Shaping a minibinder against an actinomycete UPF0102 protein

The starting design was an 88-residue helical minibinder that rested its first, third and fourth helices against the UPF0102 protein SAMN04515692_1176 from Actinomycetes, or possibly one domain of it. All structures and binding outcomes here were computed, and none was measured.

Target sequence: MALKDELGRRGEQVAADWLQEQGYALIDRNWRCPSGELDLVLRDGCTMVFAEVKTRSSLAFGHPFEAITAEKAARLRRLAAAWCHERGPGSVEVRIDAIAVTDAWTDRPVVEHLKGIV

Starting binder: SSFLPLSQVSTPSERRREIKRRRRRLKELLKNGKESEAFDREAARIVEEILELAGDYPDLQIVREKLREAIKKGEAKEAAEALVELLS

Structure prediction before any mutation:
Amino acid sequence: MALKDELGRRGEQVAADWLQEQGYALIDRNWRCPSGELDLVLRDGCTMVFAEVKTRSSLAFGHPFEAITAEKAARLRRLAAAWCHERGPGSVEVRIDAIAVTDAWTDRPVVEHLKGIV
Amino acid sequence: SSFLPLSQVSTPSERRREIKRRRRRLKELLKNGKESEAFDREAARIVEEILELAGDYPDLQIVREKLREAIKKGEAKEAAEALVELLS
């Protein structure tokens, strides 16, 4: 496991906990297929939510969601469709979200949530 | 284009600016460099300088040992990738 992935797992845990506190149901984590991976899969009512998690330091530069390009968003949508075909949730609405977790290892992490990235 | 020596960096603003310059250099190395002893030495040096500039920032203090362990194991590229991710 690459070091950056090991360090990112803490941020994913913080994000999952925070989203569950917001009322989301956690369905899956770190789902992988040949074409990529999904960080978090959650349900928000009738919507299946696929959350990409970015773990960063408070020393980071730039806006946390600047790295989410149209190409990356399109790839995440394809991965979400693949997950749905494998897991068979039926007819659901799908939403791709981004979560930024700053200072994940401290006692005061900050979570930012961008719903419906496009 | 060249870094300020660490001894000439004193204010929080200067430290932040010099961290940004070093992060940019790490990104260039990771994008364009071929792994070699020279690559490993430069990546490791820049990672250590960023950690020194960051000082006692709580989040980097906690991961500092993991980054240093990676460098000791000859995994300077992995340390550089992780640090660039955290600073981006």

The binder's first helix laid Arg16, Ile19, Lys20 and Arg23 against Phe61 in a target loop, where the binder's Tyr57, Leu60 and Leu87 met Leu59. Its third helix touched the target's Trp105 and the helix bearing Leu3 and Leu7. Its tail, Glu85 to Ser88, made backbone hydrogen bonds along the target stretch from Lys54 to Phe61. Each new design was built on the best so far, called the incumbent, and compared with it.

The first design put isoleucine in place of Pro58 and glutamate in place of Val63, a large step backward in predicted binding. Val63 had nestled against the target's Leu7 and Trp105, while Pro58 only grazed Thr106. The new design had no reliable bound arrangement to inspect. Burying a charge among hydrophobic groups was a plausible cause, though the proline swap could have contributed.

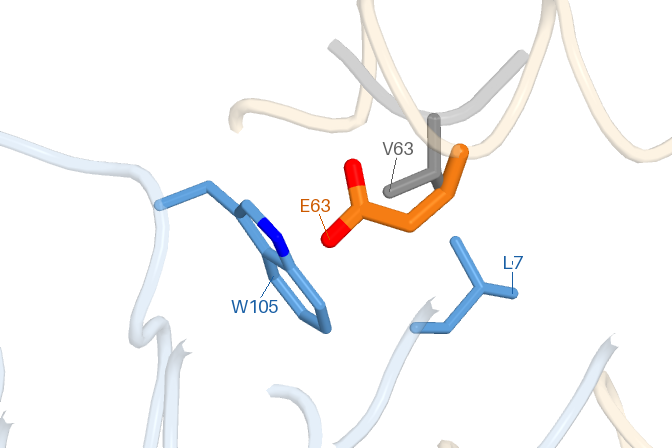
Glutamate in place of Val63 near the target's Leu7 and Trp105, with the old side chain gray, the new one orange and target residues blue. Only one of the repeated predictions is pictured each time, with dashes for its possible hydrogen bonds; some don't hold up in repeat predictions, and the text doesn't count them.

With lysine in place of Arg16 and alanine in place of Leu86, the binder was predicted to hold the target about as firmly. Lys16 stayed on the target's Phe61 but lacked arginine's hydrogen bond to the Ala60 backbone. Ala86 gave up packing on the target's Thr55 and Arg56, yet still touched Trp105 and bonded backbone to backbone with Ser57. Both original side chains therefore seemed to have some slack. The starting design remained the incumbent.

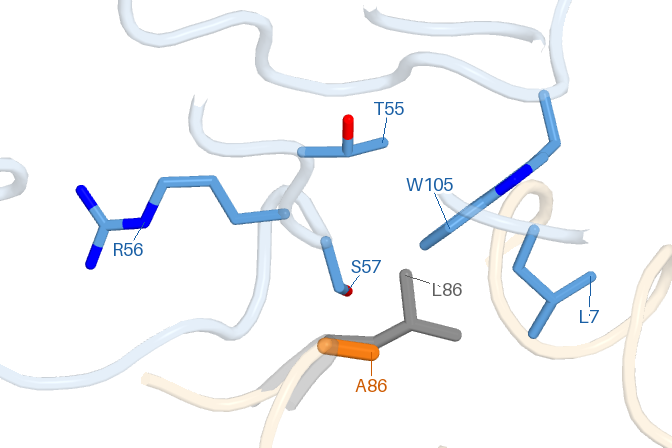
Alanine in place of Leu86, with the target's Leu7, Thr55, Arg56, Ser57 and Trp105.

Phenylalanine in place of Leu86, with glutamate in place of Ser88, was predicted to reduce affinity. Both new residues kept their predecessors' contacts, but the binder's Glu85 lost its salt bridge to the target's Lys54. A bulkier ring or an added charge may have nudged the tail, and neither swap was kept.

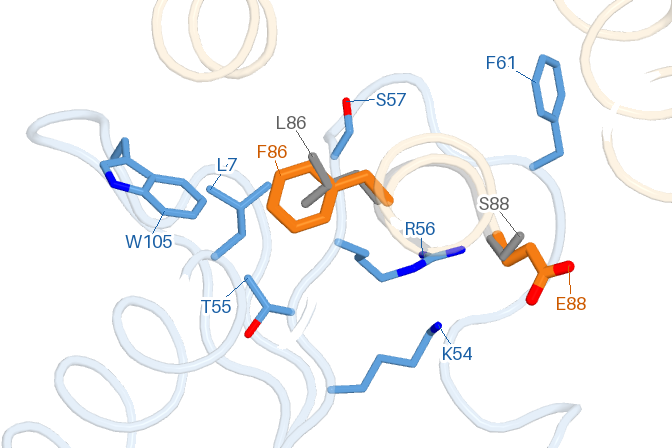
Phenylalanine in place of Leu86 and glutamate in place of Ser88, with the target's Lys54 to Ser57 and Trp105.

In terms of predicted binding, glutamate in place of Asp59 with aspartate in place of Glu78 was an improvement. The longer Glu59 dropped hydrogen bonds to the target's Ser57 and Ser58 and stayed near the like-charged Asp103, while position 78 still only brushed Leu3. Those contacts did not explain the gain. Elsewhere, the binder's Leu67, Glu85 and Leu86 newly met the target's Leu3, Lys4 and Leu7, respectively, suggesting a closer fit to that helix, although Lys66 left Leu7. This design became the incumbent.

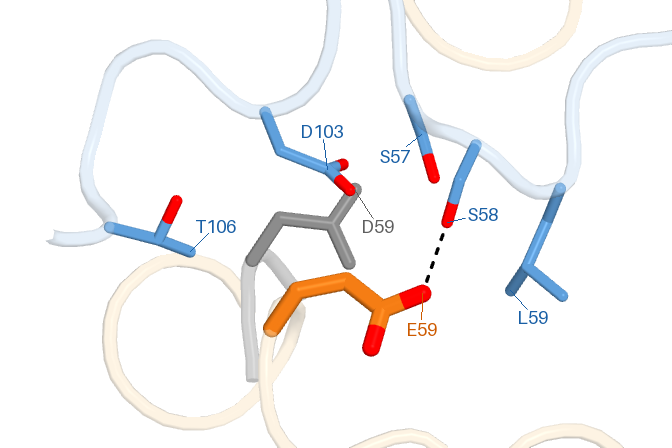
Glutamate in place of Asp59, with the target's Ser57, Ser58, Asp103 and Thr106.

With glycine in place of Lys20 and valine in place of Leu87, the modelled binder held the target far less firmly. Glycine had no side chain to lay on the target's Phe61, and Val87 still touched Leu59 but lost the backbone bond to Phe61. The binder's Arg16 also lost its bonds to that loop, and Arg23 left the ring. The whole loop contact appeared to loosen, so the incumbent stood.

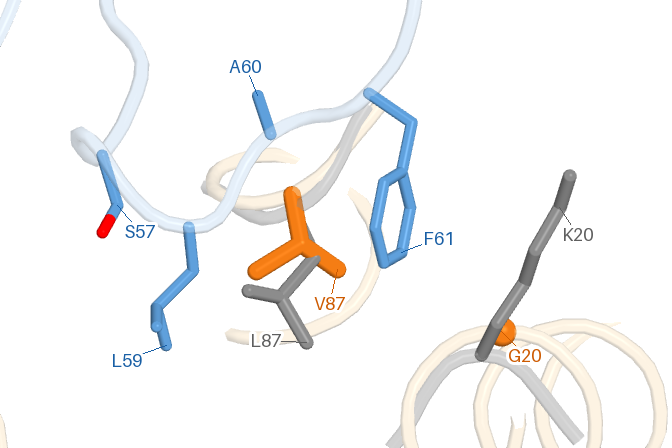
Valine in place of Leu87 and glycine in place of Lys20, with the target's Leu59, Ala60 and Phe61.

Tyrosine in place of Arg16, with asparagine in place of Ala82, lowered predicted affinity sharply. Arg16 had bonded to the backbone of the target's Leu59 and Ala60, and Ala82 had sat against Leu3 and Lys4. No dependable complex emerged, so the cause was uncertain, though a larger polar group may have fitted poorly in alanine's space. The pair was dropped.

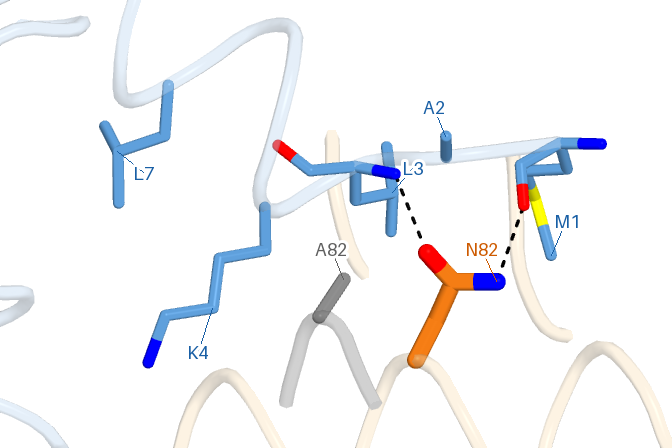
Asparagine in place of Ala82, with the target's Leu3, Lys4 and Leu7.

Arginine in place of Lys20 and serine in place of Leu87 were together a step backward in computed binding. Arg20 still lay on the target's Phe61, but Ser87, like valine before it, touched Leu59 without making the backbone bond to Phe61. Again the binder's Arg16 lost its loop bonds, and Tyr57 came off the target's Leu59. Leucine's shape probably helped seat this loop, and the incumbent stayed.

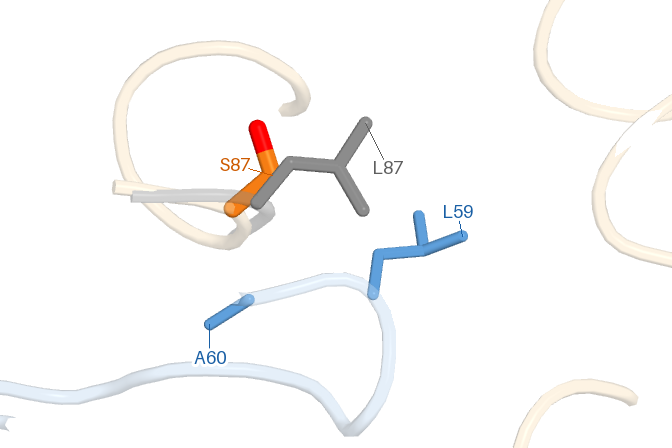
Serine in place of Leu87, with the target's Leu59 and Ala60.

With leucine in place of Val63 and phenylalanine in place of Leu67, the binder was expected to hold the target more firmly. In the incumbent, Val63 reached only the target's Trp105, whereas Leu63 spanned both Trp105 and Leu7. Phe67 took over the contact with the target's Leu3. Fuller hydrophobic packing was the likely benefit, though the credit could not be divided. Both swaps entered the new incumbent.

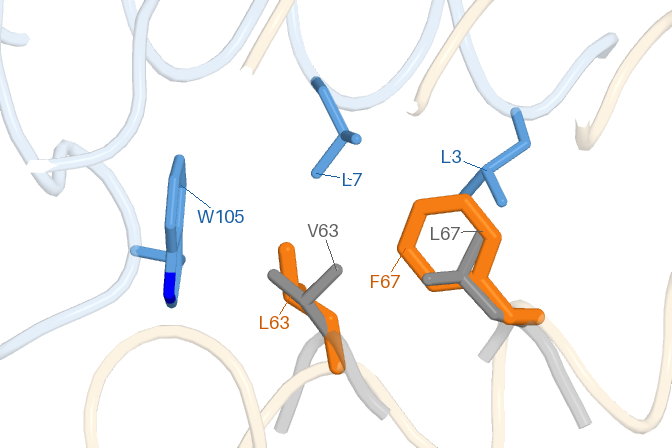
Leucine in place of Val63 and phenylalanine in place of Leu67, with the target's Leu3, Leu7 and Trp105.

Glutamate in place of Lys20, with serine in place of Tyr57, came out as affinity-reducing in the prediction. The old residues had covered the target's Phe61 and Leu59, respectively, and neither replacement kept a stable contact. The binder's Ile19 and Arg23 also slipped off Phe61. Shorter polar side chains apparently left these hydrophobic groups poorly covered, and both were discarded.

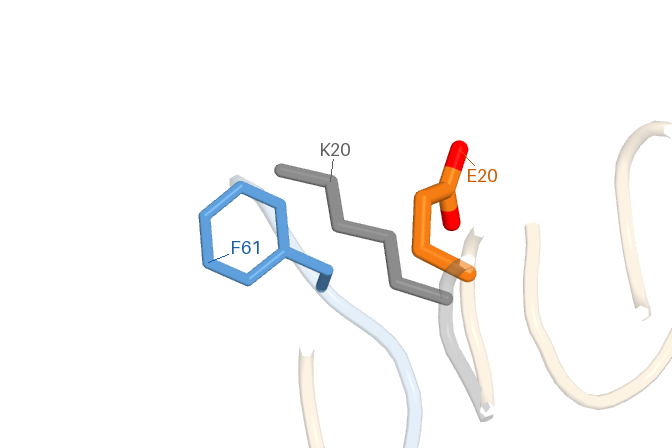
Glutamate in place of Lys20, with the target's Phe61.

For predicted binding, arginine in place of Ile19 with tyrosine in place of Leu87 was a major setback. Ile19 had pressed on the target's Leu59 and Phe61, which arginine scarcely reached. Tyr87 kept the backbone bond and added packing on the target's Ser57 and Phe61, but the binder's Glu85 lost its salt bridge. Broader contact at one position seemingly could not offset losses at others, and the incumbent remained.

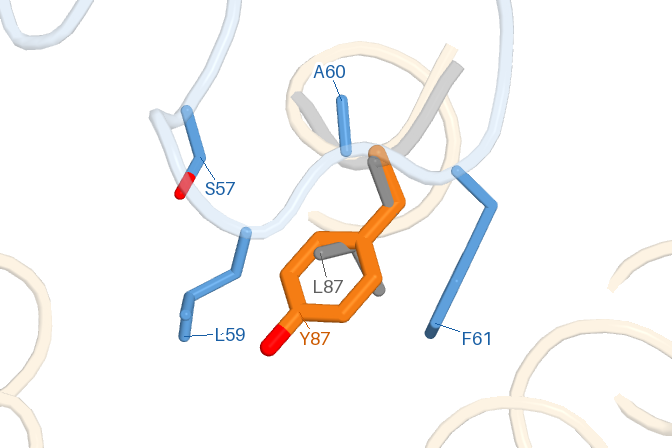
Tyrosine in place of Leu87, with the target's Ser57, Leu59, Ala60 and Phe61.

With lysine in place of Arg16 and tyrosine in place of Leu63, the predicted hold was much weaker. Lys16 again touched the target's Phe61 without bonding to the loop. Tyr63 kept Leu7 and Trp105 and even bonded to the Trp105 backbone, but the binder's Glu59 lost its own bond there and its contact with Thr106. Since Lys16 had been tolerated in an earlier pair, tyrosine's bulk was the likelier culprit. Neither was retained.

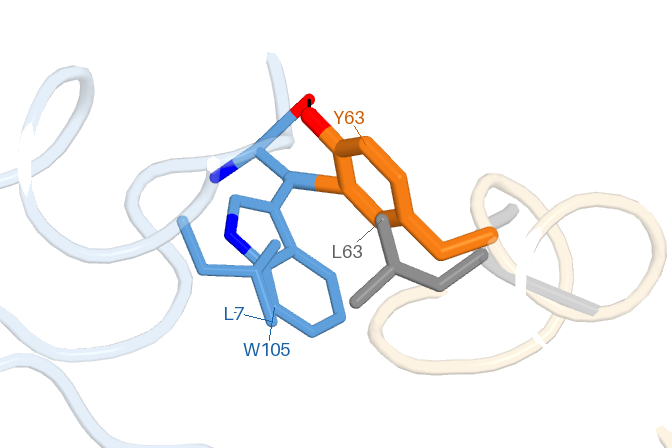
Tyrosine in place of Leu63, with the target's Leu7 and Trp105.

Arginine in place of both Ile62 and Asp78 was predicted to cut affinity severely. Arg62 kept isoleucine's contact with the target's Trp105 and added a bond to its backbone, while Arg78 settled against Ala2. However, the binder's Glu85 traded its salt bridge with Lys54 for one with Lys4, and Leu86 left the target's Leu7. The long, charged side chains may have shifted the binder's seating, and the incumbent stood.

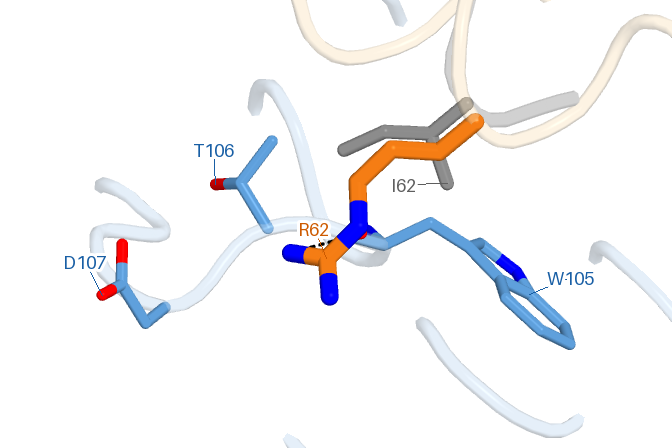
Arginine in place of Ile62, with the target's Trp105, Thr106 and Asp107.

Glycine in place of Lys66 with serine in place of Ala70 was neither a gain nor a loss in predicted binding. Glycine removed a salt bridge to the target's Glu6 and most of the contact with Leu3, which Ser70 skimmed much as alanine had. That bridge evidently added little, as is common for charges exposed to water. The incumbent was unchanged.

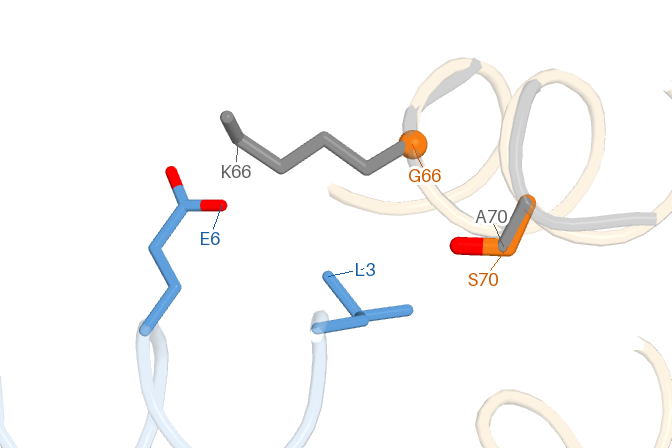
Glycine in place of Lys66 and serine in place of Ala70, with the target's Leu3 and Glu6.

With leucine in place of Ala70 and phenylalanine in place of Leu86, the binder was modelled as holding less firmly. Leu70 made real contact with the target's Leu3, and Phe86 added Lys4 to leucine's partners, so the loss was not obvious from contacts. Phe86 had now appeared in two weaker designs, suggesting crowding at that position. This pair was also set aside.

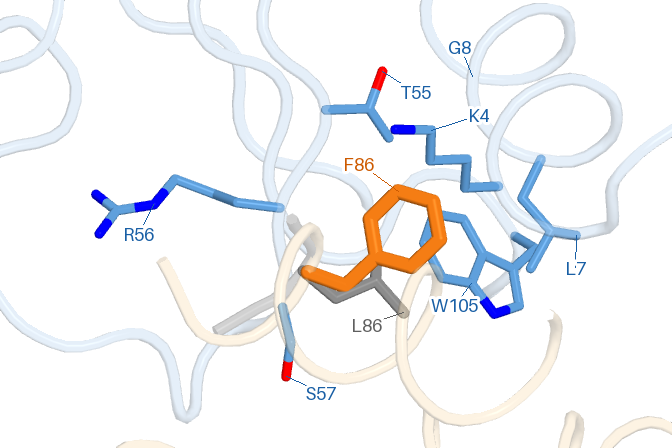
Phenylalanine in place of Leu86, with the target's Lys4, Leu7, Thr55, Arg56 and Trp105.

Serine in place of Arg16, with tyrosine in place of Ala82, was strongly affinity-reducing by prediction. Ser16 lost the loop bonds and hardly reached the target's Phe61. Tyr82 extended beyond Leu3 and Lys4 to Leu7, while the binder's Leu86 lost Leu7 and Glu85 lost Lys54 as a salt-bridge partner. The ring may have wedged the tail aside. The incumbent stayed.

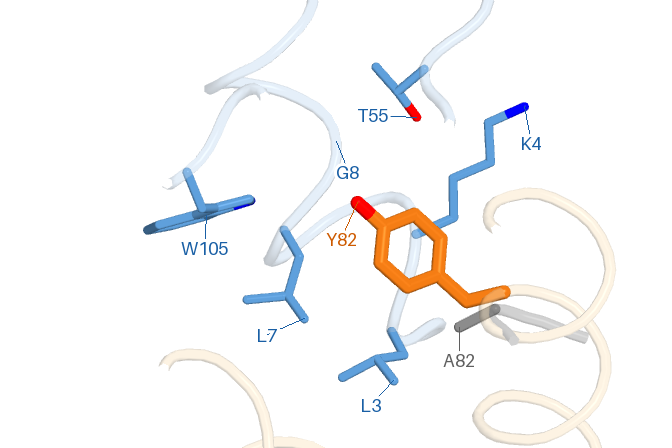
Tyrosine in place of Ala82, with the target's Leu3, Lys4, Leu7 and Trp105.

In computed binding, tyrosine in place of Leu63 with methionine in place of Ser88 was a long step backward. Met88 preserved the backbone bond to the target's Arg56, and Tyr63 still touched Leu7 and Trp105. But the binder's Glu59 lost its bond to Trp105, and Leu86 lost its packing there. This second poor result with Tyr63 strengthened the case for crowding, and neither swap went forward.

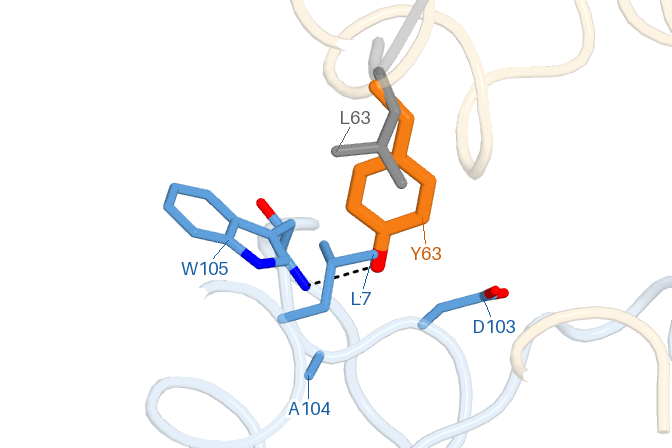
Tyrosine in place of Leu63, with the target's Leu7, Asp103, Ala104 and Trp105.

With tyrosine in place of Arg23 and valine in place of Ala70, the binder was predicted to hold the target more firmly. Tyr23 replaced a flexible, charged chain with an aromatic ring against the target's Phe61, and Val70 packed on Leu3, which alanine had only skirted. The binder's Glu85 also gained a backbone bond to Lys54. Either swap could have helped, and both joined the incumbent.

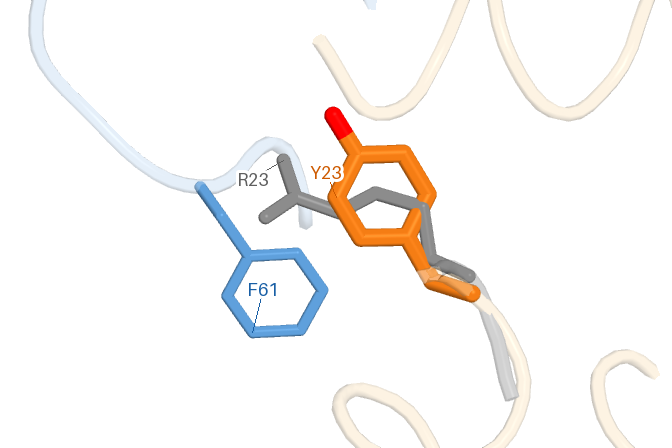
Tyrosine in place of Arg23, with the target's Phe61.

That design was the best overall, with a confidently modelled interface and far better predicted binding than the start. It carried Tyr23, Glu59, Leu63, Phe67, Val70 and Asp78.

Final binder: SSFLPLSQVSTPSERRREIKRRYRRLKELLKNGKESEAFDREAARIVEEILELAGDYPELQILREKFREVIKKGEAKDAAEALVELLS

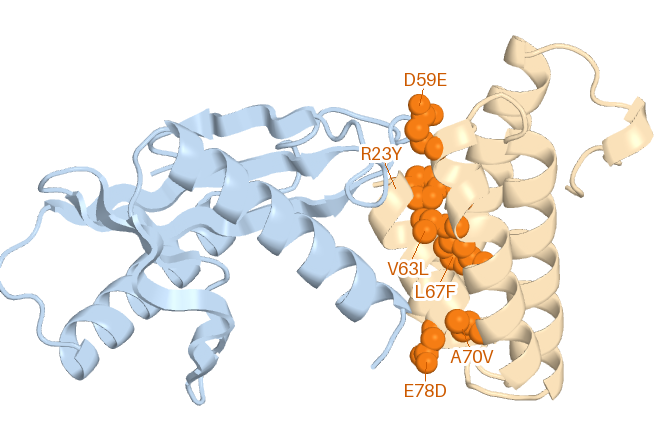
The final complex, with the target pale blue, the binder pale orange and side chains that differ from the start as orange spheres.

The predictions favored a binder that covered two hydrophobic patches, though paired swaps left each position's role an inference. Around the target's Leu59 and Phe61, they favored Ile19, a long side chain such as lysine at 20, tyrosines at 23 and 57, and Leu87, with arginine or perhaps lysine at 16. Around the target's Leu3, Leu7 and Trp105, they favored Ile62, Leu63, Phe67, a compact valine at 70 and a small alanine at 82.

Between the patches, the favored tail kept its backbone bonds, Glu85 beside the target's Lys54, and nothing bulkier than leucine at 86. Glu59 and Asp78 were favored as a pair, while Lys66 appeared dispensable. The predictions argued against charges at 19, 62 or 63, aromatic rings at 63, 82 or 86, and shortened side chains around the target's Leu59 and Phe61. New contacts often failed to pay when they came with the loss of existing ones.